Antibody Fv variants against adenosylmethionine decarboxylase

The target was adenosylmethionine decarboxylase from Neisseriaceae: MQPENHGLLDLYGCDVESLKDEGRLKNWLSEAAEAAGATILGSHFHTFGGEGGVTGVLLLAESHISIHTWPEHGFAAVDAFICGSSELETVRQILQTALQATNSEWTVYRRGSRWD

The starting Fv, with VH and VL each numbered sequentially, was: VH: QVQLVQSGAEVKKPGASVKVSCKASGYTFTDYLIHWVRQAPGQGLEWMGYIFAVIGFTKYAQNFQDRVTMTRDTSISTAYMELSRLRSDDTAVYYCARRSDDPRVSGLAYWGQGTTVTVSS VL: DIVMSQSPSSLSASVGDRVTITCKSSQSLLDPRGGYNRLAWYQQKPGKSPKLLIYWANTRASGVPDRFSGSGSGTDFTLTISSLQPEDFATYYCQQRGETITFGQGTKLEIK

Backbone model:
Amino acid sequence: MQPENHGLLDLYGCDVESLKDEGRLKNWLSEAAEAAGATILGSHFHTFGGEGGVTGVLLLAESHISIHTWPEHGFAAVDAFICGSSELETVRQILQTALQATNSEWTVYRRGSRWD
Amino acid sequence: QVQLVQSGAEVKKPGASVKVSCKASGYTFTDYLIHWVRQAPGQGLEWMGYIFAVIGFTKYAQNFQDRVTMTRDTSISTAYMELSRLRSDDTAVYYCARRSDDPRVSGLAYWGQGTTVTVSS
Amino acid sequence: DIVMSQSPSSLSASVGDRVTITCKSSQSLLDPRGGYNRLAWYQQKPGKSPKLLIYWANTRASGVPDRFSGSGSGTDFTLTISSLQPEDFATYYCQQRGETITFGQGTKLEIK
Repeated sequence: MQPENHGLLDLYGCDVESLKDEGRLKNWLSEAAEAAGATILGSHFHTFGGEGGVTGVLLLAESHISIHTWPEHGFAAVDAFICGSSELETVRQILQTALQATNSEWTVYRRGSRWD
Repeated sequence: QVQLVQSGAEVKKPGASVKVSCKASGYTFTDYLIHWVRQAPGQGLEWMGYIFAVIGFTKYAQNFQDRVTMTRDTSISTAYMELSRLRSDDTAVYYCARRSDDPRVSGLAYWGQGTTVTVSS
Repeated sequence: DIVMSQSPSSLSASVGDRVTITCKSSQSLLDPRGGYNRLAWYQQKPGKSPKLLIYWANTRASGVPDRFSGSGSGTDFTLTISSLQPEDFATYYCQQRGETITFGQGTKLEIK
């Protein structure tokens, strides 16, 4: 079994209307997971009132993808916890591009490297 | 209601190209992938690839990599599949398809009606 | 690419019969954490588009009658129709899904 990779993706300068759109974000996370070959077990998303953002999680058999948005800052915090580095890169590329981020920060942590 | 409506039948000569369209309605086109699947007469289903409508990101099946181009026009909610350098064994019904609304359902739930492409000399 | 092989290529059966169709993959379809197989079954009638029946190898899609069931894990999978109805005569396809998709060659189920 490979070590699991946990990517933290900070997206700046995002499309503000997309950051408010719970349905779209759920669909985009779902399609990114499918493109990465992941198995989706469920999801839960919440839209904050007013001009507030969205928080949500997509549960995967492999682990998860989550997002929290701040439309007032044009910012999205994404974490993707997926087995396999190419699968993780697929999720990053899709979400970064779909949200039209002008800048990003990407950090990857290995999880469970010492359980064997 | 989700609908995928495809362009009409085509007759082509070997060496030509064909471009099949798939117009989506009843949902937000840019939220989903569009898959293309073909079926030769009397044969099984063959996946050709997909396009992610919002960004134009594509993934092609290996057998089609050098001959297929998938595009879309988000202003009219339409996906396109173009197959070049046609051969007689490209004669098939070409389908577009989309996954279920439920993210837990792993599979292609919505299908176009199919476009028959005949390649003959 | 993952190769999907179905057996038999065709069979004849009568209304009320129990029918089984098998599908083998060239690689395991079990997800890395276990518990879910990335395998689907489709039904296709002549002149019609395919219809999704089963996903995750054993979970019925919405609206699919409970006489349809899927089983198996890893590389070996089975679709069972427990009591065949007139509307079940069709061709059945298995499908694997990773980052790419591959279908089996199909099994044609004909009325005896």

All structures and all effects on binding came from computation, and none was measured in an experiment.

1. The first design carried VL E99M, in CDR-L3, and predicted binding was stronger than for the starting Fv. The glutamate had rested against target A36, with its negative charge close to that of target E87. Methionine kept the A36 contact and also lay against target S86 and E87, so the gain probably came from replacing repulsion with packing. This design became the reference, the best so far and the base for further changes.

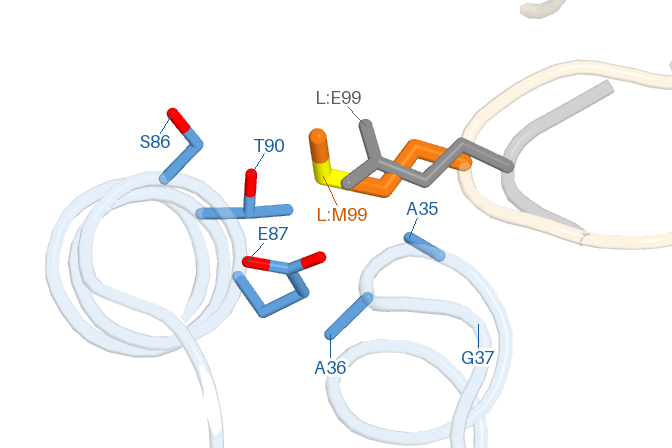
VL E99M is shown near target A36, S86 and E87, with the old side chain gray, the new one orange and target residues blue. Throughout, dashed lines are the polar contacts of just the one model drawn; the text goes by what most predictions agree on, which may be fewer bonds.

2. VH F52L, in CDR-H2, was expected to enhance affinity. Phenylalanine had touched target W28 and I94, whereas leucine met target A98, and nearby VH I55 picked up target Q100. The smaller hydrophobic side chain may have fitted this helical surface more easily, although the contacts alone did not explain the gain. The change joined the reference.

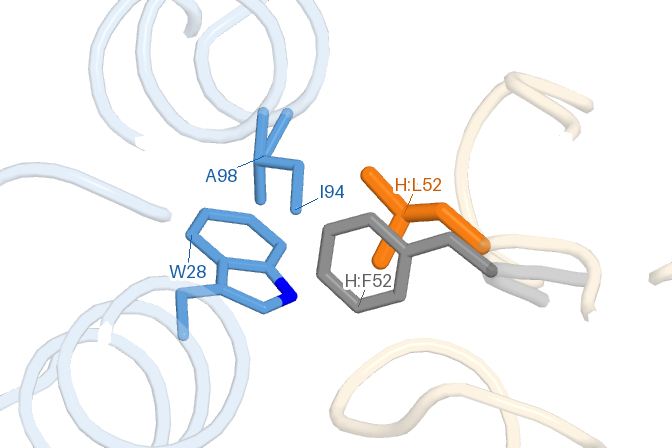
VH F52L is shown with target W28, I94 and A98.

3. VL M99W brought a large predicted loss. Tryptophan still reached target S86 and E87 but gave up methionine's contact with target A36. Its broad, rigid ring was probably a poor match for a space that a flexible chain could follow. The reference kept methionine.

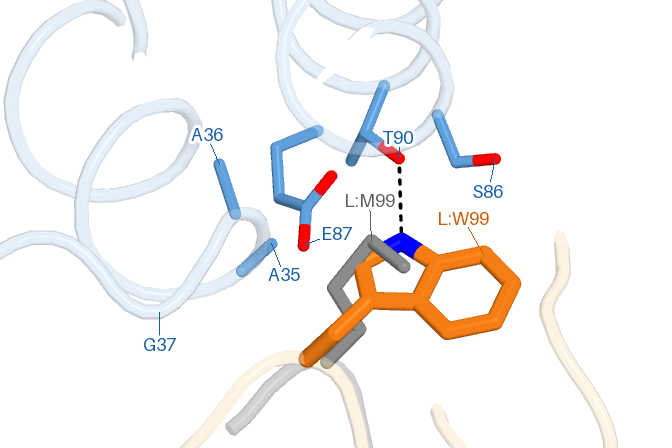
VL M99W is shown with target A36, S86 and E87.

4. With VH G107L in CDR-H3 and VL R33I in CDR-L1, predicted binding was far weaker. The glycine backbone had hydrogen-bonded to target E34, while leucine found no lasting contact. The arginine had touched target M1, E4 and E62 and formed a salt bridge with E4; isoleucine retained only M1. Either lost polar interaction could have mattered, but the two changes were not tested separately. Neither was kept.

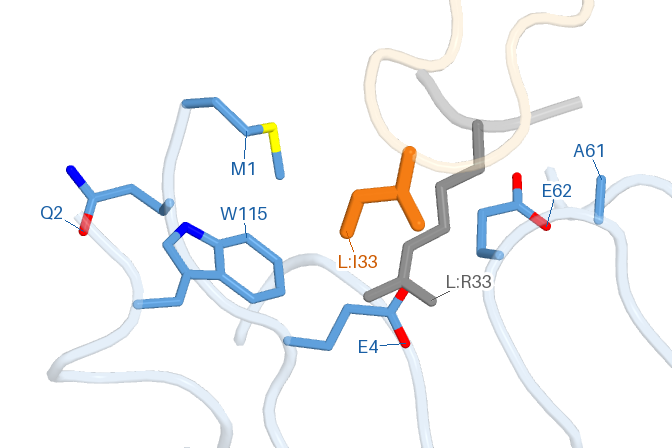
VL R33I is shown with target M1, E4 and E62.

5. Pairing VH Y32L in CDR-H1 with VH R104T in CDR-H3 was expected to reduce affinity. Leucine preserved the packing against target N27 and E31 but could not make tyrosine's hydrogen bond to N27. The short threonine only grazed target I40, L41 and G42, where arginine had lain against the latter two. Lost reach or lost hydrogen bonding may have been responsible, and the pair was dropped.

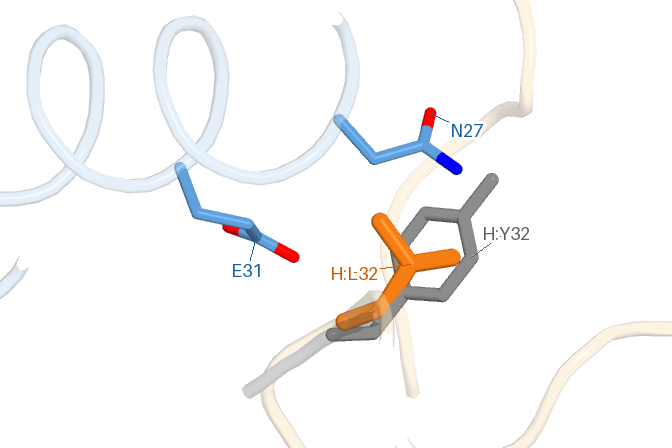
VH Y32L is shown beside target N27 and E31.

6. VL P32M, in CDR-L1, left predicted binding about the same. Proline had touched target M1, and the longer methionine extended to target Q2 and C83 as well. Its neighbour VL R33 stopped packing against target E4, which may have offset the added contact. Proline stayed.

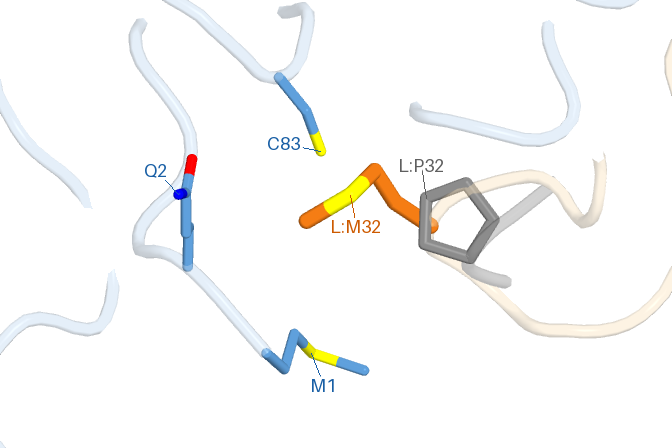
VL P32M is shown with target M1, Q2 and C83.

7. The next design combined VH I55S in CDR-H2 with VL I101K in CDR-L3, for a predicted gain. Serine gave up isoleucine's contact with target Q100 but stayed against target T97 and added a hydrogen bond to it. At VL 101, where isoleucine had made no consistent contact, lysine hydrogen-bonded to the backbone of target E34, while VL R97 lost its own bond to that backbone. VH L52 also gained contact with target I94, and VL M99 with target T90. The new polar contacts and added packing plausibly helped, though neither change could be credited alone. Both entered the reference.

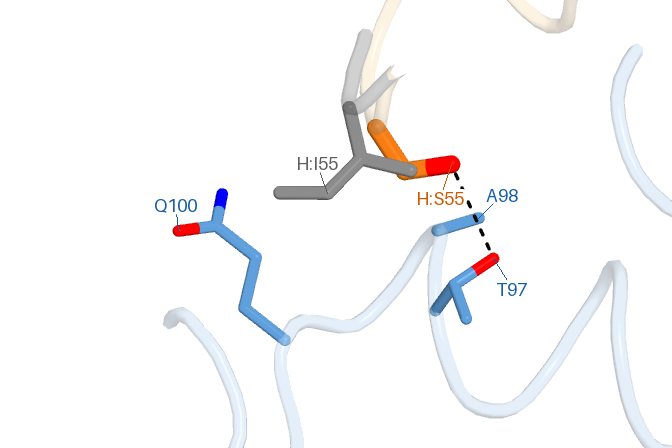
VH I55S is shown with target T97, A98 and Q100.

8. VL W56Y, in CDR-L2, was expected neither to help nor to hurt. Both rings rested on target T39, and tyrosine added a hydrogen bond to the backbone of target I40. Such a bond may yield little when it replaces bonds to water. Tryptophan was retained.

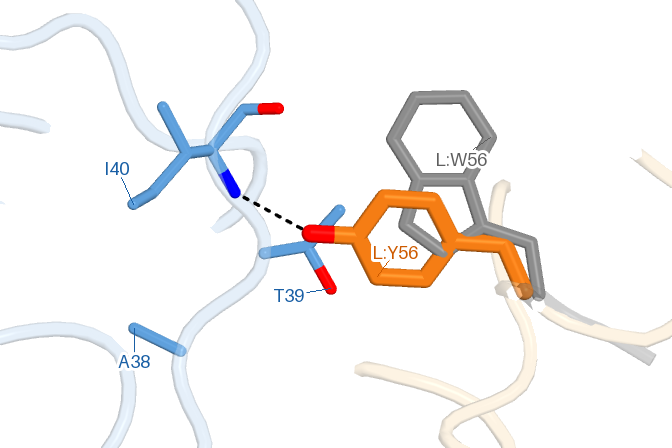
VL W56Y is shown beside target A38, T39 and I40.

9. Predicted affinity held steady with VH S106V, in CDR-H3. Serine had hydrogen-bonded to target E34, which valine scarcely reached, and VH R99 lost its salt bridge to the same glutamate. New contacts between VL R38 and target A38, including a backbone hydrogen bond, may have compensated. The reference was unchanged.

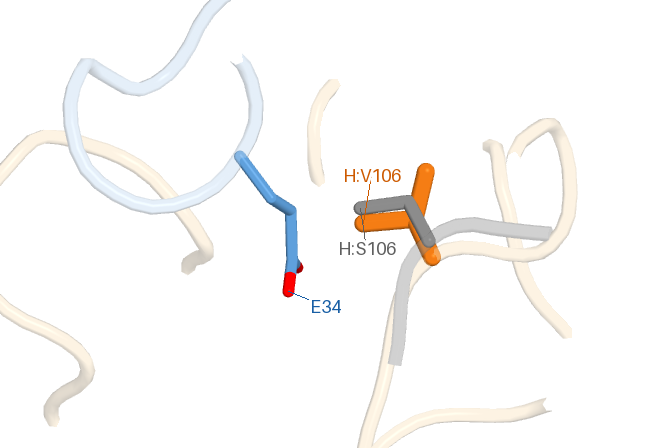
VH S106V is shown with target E34.

10. VL P32H produced no clear predicted gain or loss. In the current reference, proline touched target E62 and C83. Histidine kept both, added target M1, E4 and W115, and bonded to E62 through its own backbone. As with methionine at this position, a wider footprint brought no computed advantage, and the change was set aside.

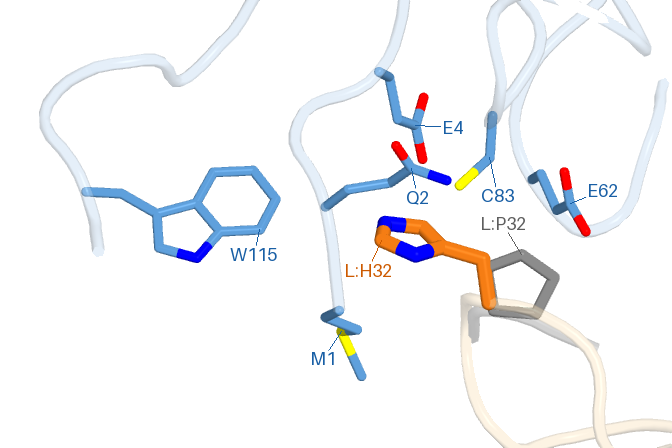
VL P32H is shown with target M1, E4, E62, C83 and W115.

11. With VH R104Y, predicted binding roughly matched the reference. Arginine had contacted target L41, while tyrosine spread across target I40, L41 and G42 and hydrogen-bonded to the backbone of target S43. The adjacent VH P103 lost target K26, perhaps cancelling the benefit. A positive charge seemed unnecessary here, but arginine stayed.

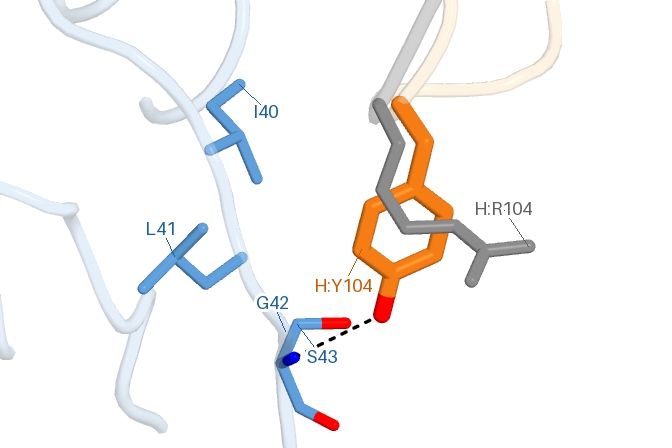
VH R104Y is shown along target I40, L41, G42 and S43.

12. VH F57H, in CDR-H2, made little difference to expected affinity. Phenylalanine had leaned on target Q93 and I94, and the smaller, more polar histidine met only Q93. The ring's hydrophobic contact with I94 therefore appeared dispensable. The change was not carried forward.

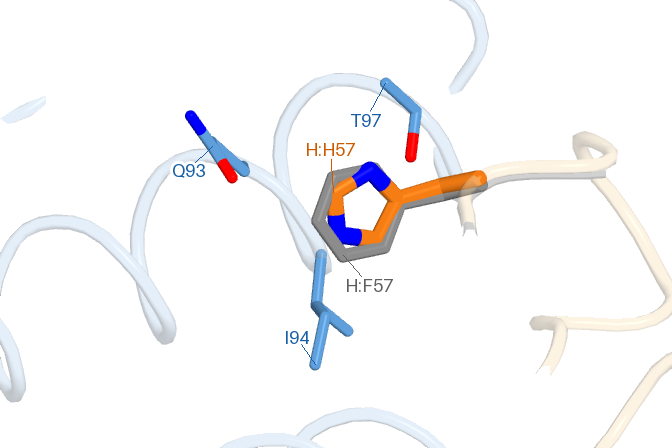
VH F57H is shown with target Q93, I94 and T97.

13. The design with VH Y32H was predicted to bind about as well as the reference. Tyrosine by now packed against target N27 and E31 without its earlier hydrogen bond. Histidine stayed against N27 and hydrogen-bonded to E31, apparently an even trade of packing for a polar contact. Tyrosine remained.

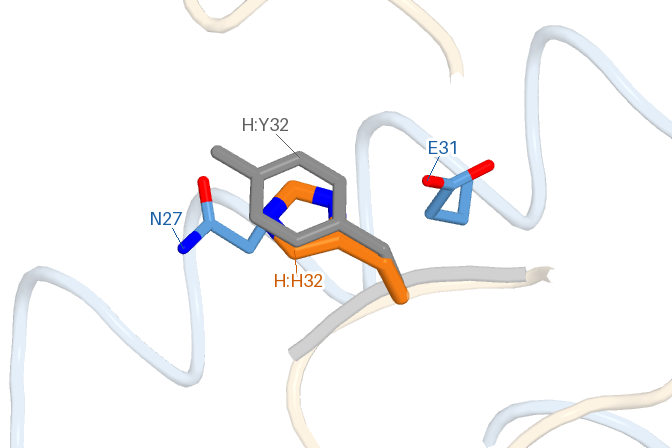
VH Y32H is shown beside target N27 and E31.

14. VL M99Q was neutral for predicted binding. Methionine had touched target A36, S86, E87 and T90; glutamine packed against A36 and E87 and formed hydrogen bonds to S86 and T90. Taken with glutamate and tryptophan, this suggested that the site suited an uncharged, flexible chain of moderate size, whether polar or not. The reference kept methionine.

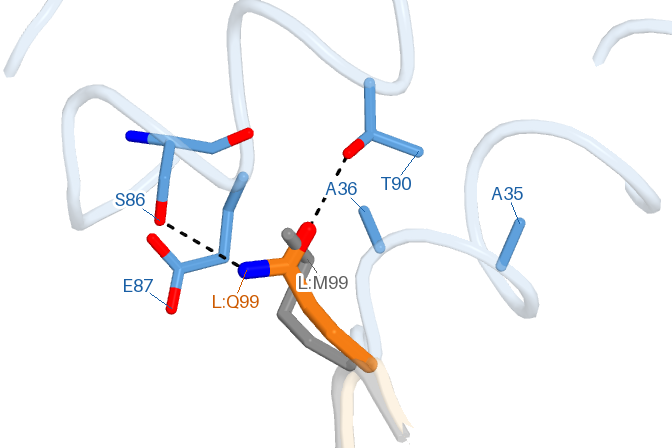
VL M99Q is shown with target A36, S86, E87 and T90.

15. VL R97I, in CDR-L3, left expected affinity essentially unchanged. Arginine's salt bridge to target E34 disappeared, and isoleucine only brushed target E34 and G37. With other binder residues also engaging that glutamate, this bridge may have added little. The change was not adopted.

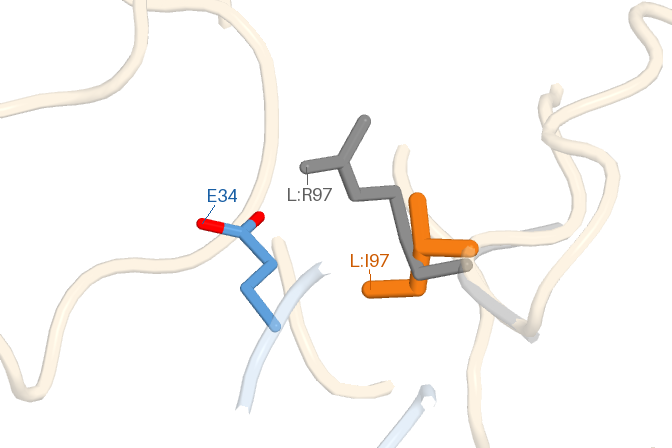
VL R97I is shown with target E34.

16. For VH P103V, in CDR-H3, the prediction was similar binding. Valine met target K26 and I40 just as proline had, suggesting that a compact nonpolar side chain sufficed without the proline ring. The reference stood.

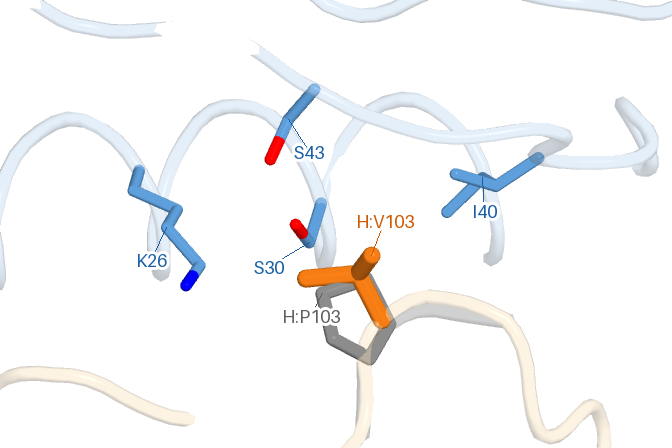
VH P103V is shown with target K26, S30, I40 and S43.

17. VH D31Y, in CDR-H1, had no clear effect on predicted affinity. Aspartate had formed a salt bridge with target R24 and a hydrogen bond with target N27. Tyrosine lost both bonds but lay across target G23, R24 and N27, so its broader surface may have made up for them. Aspartate was kept.

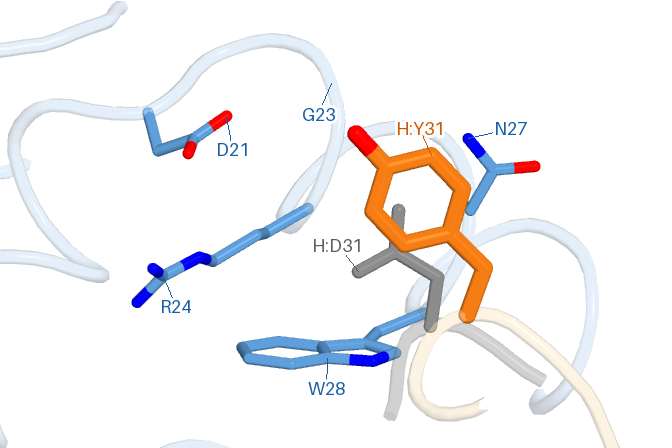
VH D31Y is shown with target G23, R24 and N27.

The best design overall was design 7, which carried VH F52L, VH I55S, VL E99M and VL I101K. Its predicted binding was far stronger than that of the starting Fv, and its sequence was: VH: QVQLVQSGAEVKKPGASVKVSCKASGYTFTDYLIHWVRQAPGQGLEWMGYILAVSGFTKYAQNFQDRVTMTRDTSISTAYMELSRLRSDDTAVYYCARRSDDPRVSGLAYWGQGTTVTVSS VL: DIVMSQSPSSLSASVGDRVTITCKSSQSLLDPRGGYNRLAWYQQKPGKSPKLLIYWANTRASGVPDRFSGSGSGTDFTLTISSLQPEDFATYYCQQRGMTKTFGQGTKLEIK

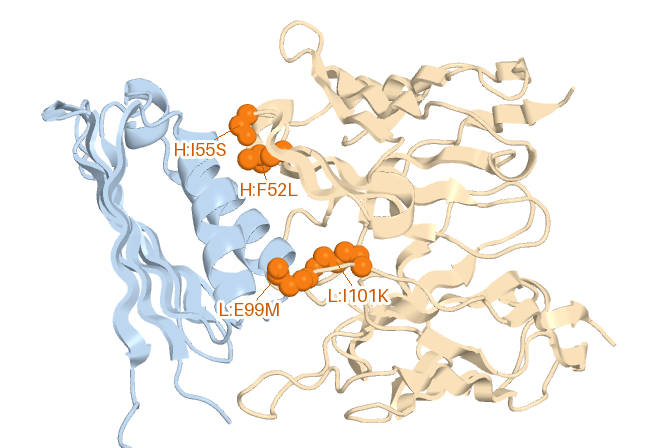
The whole final complex is shown with the target pale blue, the binder pale orange and the side chains that differ from the start as orange spheres.

The predictions favored an uncharged, flexible side chain, methionine or glutamine, at VL 99, facing target A36, S86, E87 and T90. At VH 52, against target I94 and A98, they preferred leucine to phenylalanine. They also favored, as a pair, serine at VH 55 and lysine at VL 101, which offered hydrogen bonds to target T97 and the backbone of target E34.

Much of the remaining modelled interface lay along the target helix bearing R24, N27, W28, E31 and E34. VH residues 30 to 33 covered its earlier turns, while VH R99, S106 and G107 and VL R97 surrounded target E34, where some individual bonds seemed expendable. Other positions allowed a choice: tyrosine or histidine at VH 32, a compact nonpolar residue at VH 103, a long or aromatic one at VH 104, and tryptophan or tyrosine at VL 56. Extra contacts from VL 32, VL 56 or VH 104 earned no predicted gain.

The predictions argued against a negative charge or a bulky ring at VL 99. They also disfavored combining VH G107L with VL R33I, which removed polar contacts with target glutamates, and combining VH Y32L with VH R104T, which shortened both side chains, although the share of each change within those pairs remained unknown.